# Nanobody design against a Chloroflexota YbjN domain-containing protein

Target, a YbjN domain-containing protein from Chloroflexota: MIQTYFNQLEAAFAQFTAVSFVLESAIHLEPRPGNQGYVYGTVVFTDQSRFFFREYLDVAAGKIEKLMYTYHYQDAANQLLFRYDNAQHKPALLFLEHKHIGDTDIIQADAPVLSEVLLEIAQMREWV

Starting nanobody, numbered sequentially rather than by an antibody scheme: QVQLQESGGGLVQAGGSLRLSCVASGRIDSLDNFVWFRQAPGKERKFVAAILRRLPLPAESVKGRFTISRDNAKNTVHLQMNSLKPEDTAVYYCHSHDSRYNEHYWGKGTQVTVSS

Backbone model:
Amino acid sequence: MIQTYFNQLEAAFAQFTAVSFVLESAIHLEPRPGNQGYVYGTVVFTDQSRFFFREYLDVAAGKIEKLMYTYHYQDAANQLLFRYDNAQHKPALLFLEHKHIGDTDIIQADAPVLSEVLLEIAQMREWV
Amino acid sequence: QVQLQESGGGLVQAGGSLRLSCVASGRIDSLDNFVWFRQAPGKERKFVAAILRRLPLPAESVKGRFTISRDNAKNTVHLQMNSLKPEDTAVYYCHSHDSRYNEHYWGKGTQVTVSS
């Protein structure tokens, strides 16, 4: 159910972003026709780094699938630190799901869960 | 000042269980996260599980076997470790970060040894 997923995602986001190393956060959840959904959100951290994510969702046979997603983390100077996405590239990658590391490196990476990406950020910044 | 004190380590056979505790004392009102790390001899310290307020975040390698929880009334964080394997042998450390002062607090560690 898309609404159950929305509720779980919103609760995890709220718990994660209520910590002292987060300055601002926002999350927006939009049901879409055909048992689809769109969610996007932002976090600004105390060191002025920023996180943005989005997920386009489909529900088929009671299962959530992420049709398209982006989980993007950048420093205070707007330089990319990492991004997970499944966007198409030119030339095409050997793998659809991938992770950018800085400006130049791309590796295969399965679609993450939002809480895992947020934990990765917190560990990278030594907030945990 | 914050002190973290771990307990509950010991020797256990593979497949067994242990429950670690970390008691926090001192100026703890501003601590909103706790982390368990472990370090095997000659290895880097590795993340095991965190609890951010009430949100548990275990490492993938221990998901389903280890459970982190928090008892705010006793200022204690627990790590329930089930289905232990020899590769879980390490010194386990409790950690907390205070973002207000950018301070890191570490316990002295508790040894967990899992025999085959």

All structures and binding effects described here are computed predictions, not experimental measurements.

## 1. D32N and S99T

With D32N in CDR1 and S99T in CDR3, the binder's predicted hold on the target loosened greatly. In the starting design, D32 lay against target V19 and hydrogen-bonded to target S20, including its backbone. Binder S99 also hydrogen-bonded to S20 and touched target F21.

The mutant could not be placed reliably on the target. Both mutations were conservative, but they altered residues serving the same target loop, which may have had little tolerance for a lost charge or an added methyl group. Their effects could not be separated, and the starting sequence remained the working design.

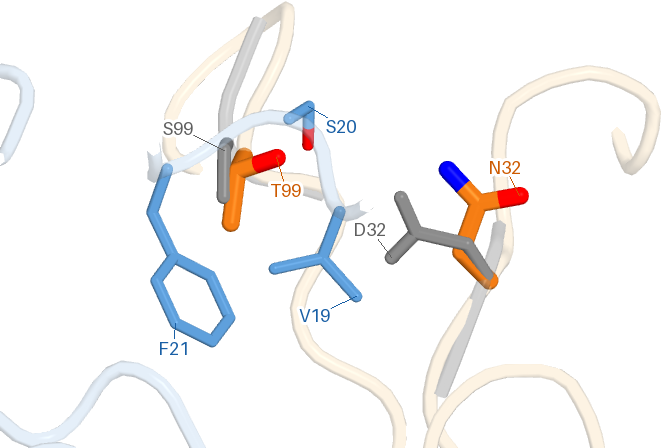
D32N and S99T overlaid on the earlier pose near target V19, S20 and F21, with old side chains gray, new ones orange and target residues blue. Dashes in these pictures mark polar contacts in a single prediction; the text counts only contacts that most of the models share.

## 2. R53N

R53N, in CDR2, greatly strengthened predicted binding to the target. The arginine had rested against target A18, whereas the asparagine hydrogen-bonded to the backbone of target Q15. Neighboring binder L52 also gained contact with target V19.

A short amide probably suited this helical stretch because it could reach the backbone while letting CDR2 sit close. The mutant became the working design.

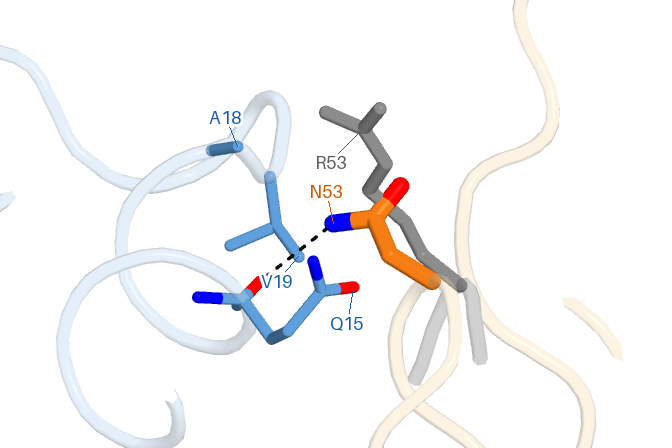
R53N with target Q15, A18 and V19.

## 3. D32I and R100T

For the mutant combining D32I with R100T, predicted affinity declined sharply. D32 had been hydrogen-bonding to target S20 beside V19, while R100, in the binder's CDR3, had only grazed S20.

No dependable complex emerged. Position 32 was the likelier source of trouble given its closer involvement with the target, but this pair alone could not establish that. Neither mutation was kept.

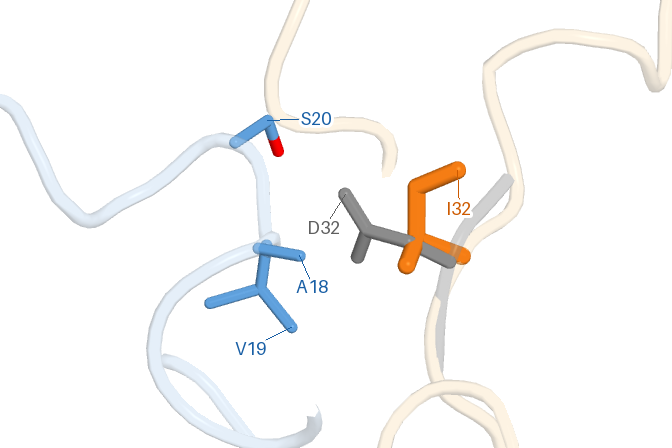
D32I overlaid on the earlier pose near target A18, V19 and S20.

## 4. D32I

The mutant carrying only D32I was predicted to bind the target far worse. It too lacked a reliable binding position, so this mutation was sufficient for the loss, and the effect of R100T remained unknown.

Isoleucine might have seemed a natural partner for target V19, but the site also bordered the polar groups of target S20. A branched hydrocarbon may have crowded that loop or shielded those groups from water. The working design kept D32.

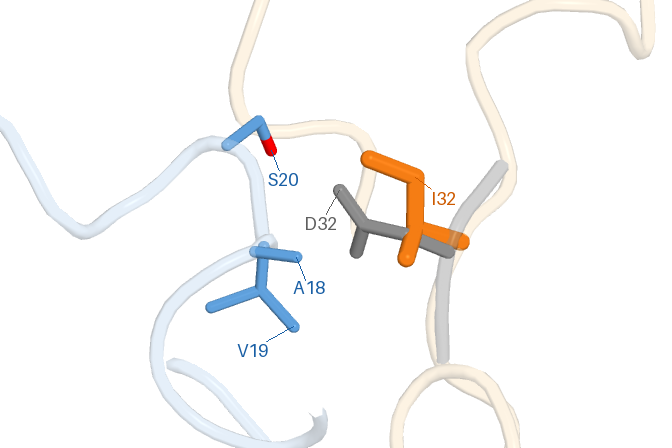
D32I overlaid on the earlier pose beside target A18, V19 and S20.

## 5. N33F

With N33F, in CDR1, the modelled grip on the target became much looser. The asparagine had touched target V128, and the phenylalanine mutant had no trustworthy pose from which to read new contacts.

Although target F21, W127 and V128 made the neighborhood hydrophobic, there may have been too little room for a ring. The mutation was dropped.

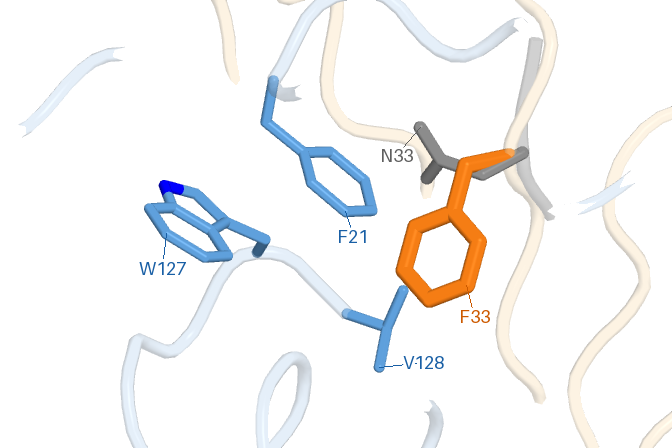
N33F overlaid on the earlier pose near target F21, W127 and V128.

## 6. N53K and L57Q

N53K and L57Q, both in CDR2, together weakened predicted binding severely. Lysine gave up the hydrogen bond to the backbone of target Q15, bonding instead to the backbone of A18 and lying along A18 and V19. At binder position 57, leucine had contacted target S115 and L119, while glutamine contacted F16 and L119.

Binder R54 also lost its backbone hydrogen bond to target Q15, and binder L52 and N33 lost contact with target V19 and V128, respectively. A new contact between binder H104 and target E126 did not compensate. The long lysine may have displaced CDR2, and the polar glutamine may have suited its hydrophobic partners poorly, but neither cause was isolated. The working design was unchanged.

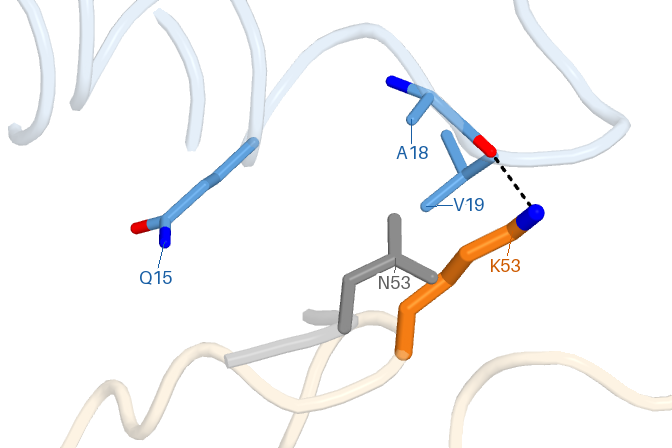
N53K with target Q15, A18 and V19.

## 7. L52D and S99G

For the L52D and S99G mutant, computed affinity fell steeply. L52, in the binder's CDR2, had nestled among target F16, V19, F21 and V128, and binder S99 had touched F21.

The mutant found no convincing placement. Burying a carboxylate among those nonpolar side chains would probably have been costly, while glycine removed a side chain and may have made CDR3 more flexible. Either could have contributed, and both were discarded.

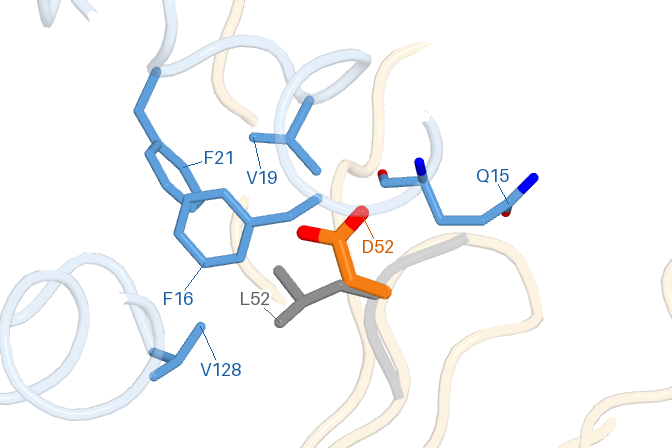
L52D overlaid on the earlier pose near target Q15, F16, V19, F21 and V128.

## 8. N33H

The N33H mutant was expected to bind much worse than the working design. As with phenylalanine, replacing the asparagine beside target V128 left the complex without a dependable arrangement.

Histidine retained polarity and the capacity to hydrogen-bond, so the similar result pointed toward size or shape as the limitation. N33 stayed.

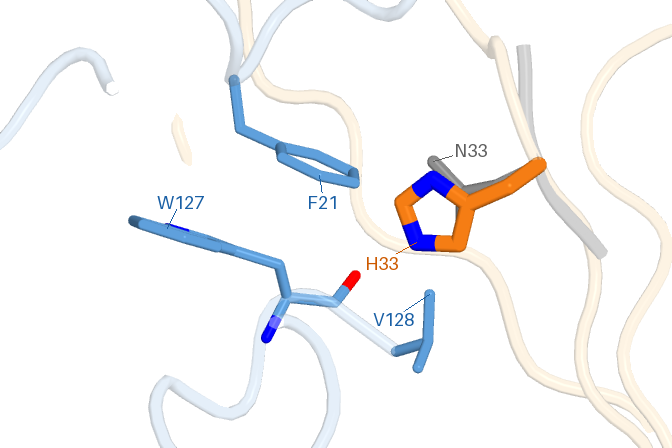
N33H overlaid on the earlier pose beside target F21, W127 and V128.

## 9. R54H

With R54H, in CDR2, the binder's predicted hold on the target loosened. Both residues hydrogen-bonded to target Q15 through their own backbone, but histidine lacked the additional close contact that arginine made with Q15.

With the hydrogen bond intact, that small difference did not clearly explain the decline. The working design retained R54.

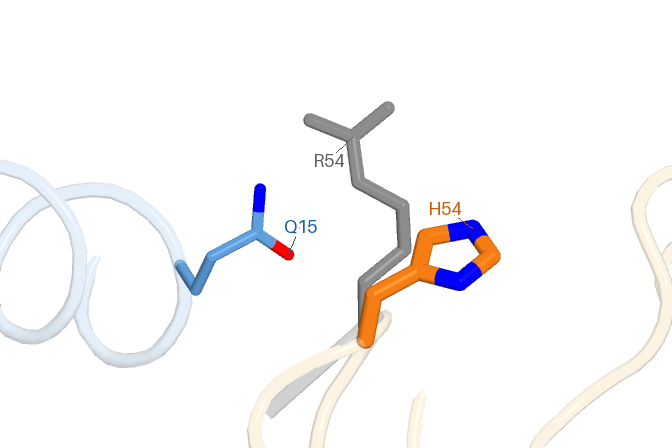
R54H with target Q15.

## 10. H97Y

H97Y, in CDR3, strengthened predicted binding. Histidine had leaned against target W127, and tyrosine maintained that contact while also reaching target F21.

The larger ring probably fitted better against these aromatic side chains. Unlike nearby position 33, this site appeared to have space for more bulk. H97Y joined R53N in the working design.

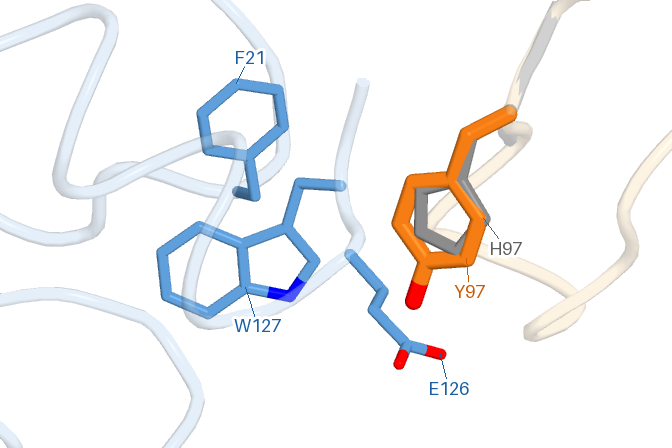
H97Y with target F21, E126 and W127.

## 11. R54Q and N102D

For the mutant pairing R54Q with N102D, predicted affinity improved. Glutamine preserved the hydrogen bond from the binder's backbone to target Q15, which by this stage had been R54's only contact. Position 102, in the binder's CDR3, had no lasting target contact as either asparagine or aspartate.

Binder N53 gained a hydrogen bond to the backbone of target A18, suggesting that CDR2 had settled more favorably. The pair also made the binder's net charge more negative. Neither mutation could be credited alone, and both entered the working design.

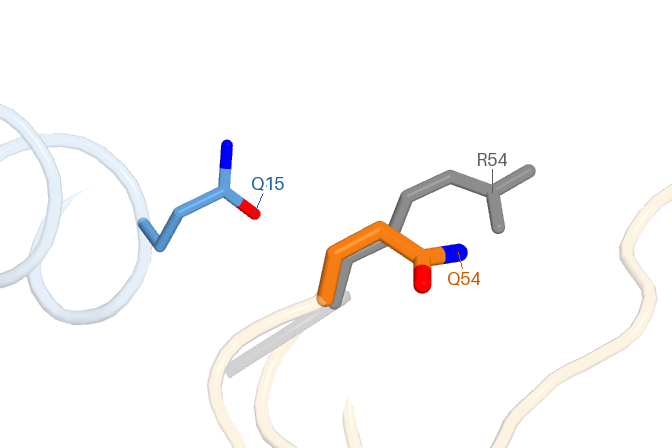
R54Q with target Q15.

## 12. L52I

The L52I mutant was predicted to bind about as well as the working design. Leucine had contacted target F16 and V19, while isoleucine kept only F16. Binder N33 picked up a contact with target V128.

A hydrophobic side chain of the same size apparently served adequately despite its different branching. With no clear gain, L52 was retained.

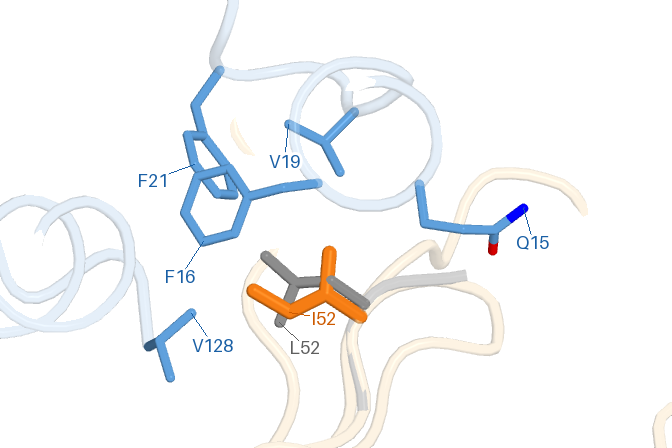
L52I with target Q15, F16, V19, F21 and V128.

## 13. N33L

With N33L, the computed hold on the target slackened greatly. In the working design, N33 only brushed target F21 and W127. Leucine made fuller contact with F21, but binder D32 lost its hydrogen bond to the backbone of target S20, and binder S99 lost its close fit against S20.

The added contact thus seemed to come at the expense of the surrounding interface. Together with phenylalanine and histidine, leucine suggested that this position tolerated little beyond the size and shape of asparagine. The mutation was not kept.

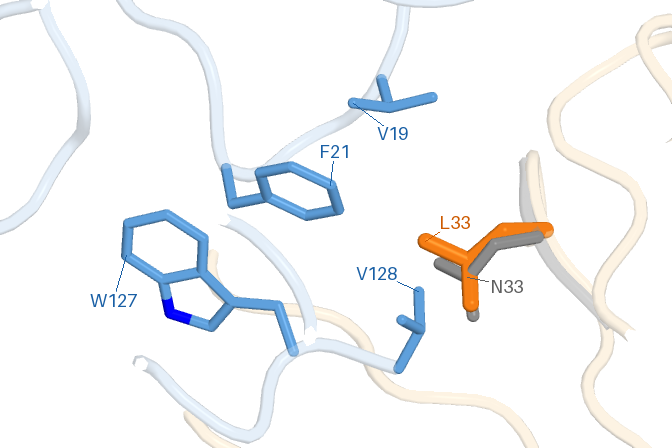
N33L with target V19, F21, W127 and V128.

## 14. N53V

N53V weakened predicted binding to the target. Asparagine had hydrogen-bonded to the backbone at target Q15 and A18, whereas valine simply rested against A18. Binder L57 lost contact with target F16 and S115, although framework residue F47 of the binder gained target V128.

Valine was compact but had no polar side-chain group. Read alongside arginine and lysine, it suggested that position 53 needed both a short reach and the ability to hydrogen-bond. N53 remained.

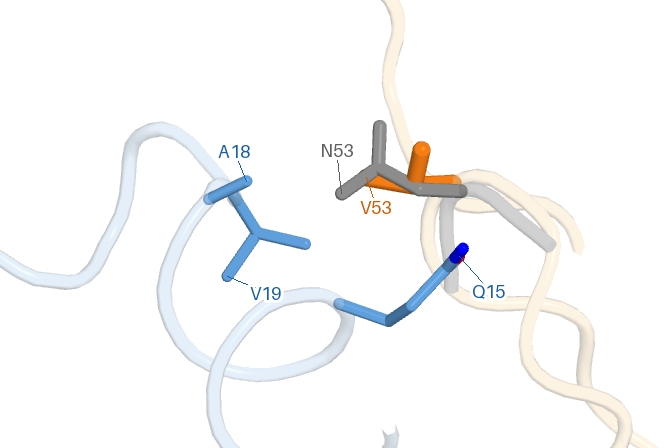
N53V with target Q15, A18 and V19.

## 15. D32S

For the D32S mutant, predicted affinity held roughly steady. Serine kept the contact with target V19 but lost the hydrogen bond to the backbone of target S20, while binder F47 gained contact with target V128.

Neither that hydrogen bond nor the negative charge therefore appeared essential. The damage from D32I more likely reflected its bulk or hydrophobicity, and the role of D32N remained unresolved because it had come with S99T. The working design kept D32.

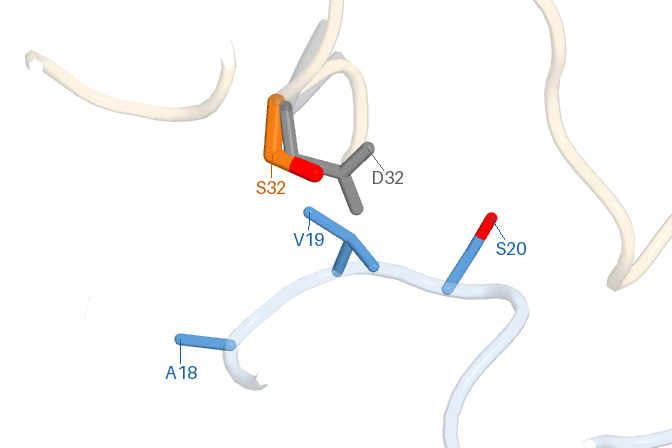
D32S with target A18, V19 and S20.

## The final design and what the target favors

The best design carried R53N, R54Q, H97Y and N102D. It had a confidently modelled interface and was predicted to bind far better than the starting nanobody.

Final sequence: QVQLQESGGGLVQAGGSLRLSCVASGRIDSLDNFVWFRQAPGKERKFVAAILNQLPLPAESVKGRFTISRDNAKNTVHLQMNSLKPEDTAVYYCHSYDSRYDEHYWGKGTQVTVSS

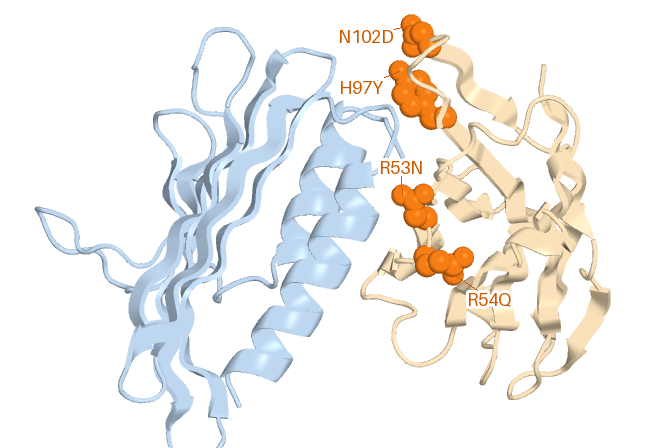
The whole final complex, with the target pale blue, the binder pale orange and side chains that differ from the start as orange spheres.

The predictions favored a short, polar side chain at binder position 53, where asparagine bonded to the target backbone at Q15 and A18 and gave the largest gain. Binder position 54 reached Q15 through its own backbone, and glutamine there was favorable in combination with D102. Around these hydrogen bonds, the models favored hydrophobic coverage: leucine or isoleucine at binder position 52 against target F16, binder L55 against target A12, Q15 and F16, and binder L57 against target F16, S115 and L119.

Binder position 97 preferred tyrosine to histidine beside target W127, though its contact with F21 did not persist in the final model. The target loop from V19 to F21 was met by small polar residues, with aspartate or serine at binder position 32 and serine at 99. S99 hydrogen-bonded to target S20 and F21, but was never mutated alone.

The binder's V35 and F37 covered target V128, its F47 met target L119, and its K63 formed a salt bridge with target E116. Binder E60 also sat near E116, a possible repulsion. None of these positions was tested.

The predictions argued against larger residues at binder position 33, isoleucine at 32, arginine or valine at 53 and histidine at 54. Lysine at 53, glutamine at 57 and aspartate at 52 also warranted caution, although each fared poorly only as part of a pair.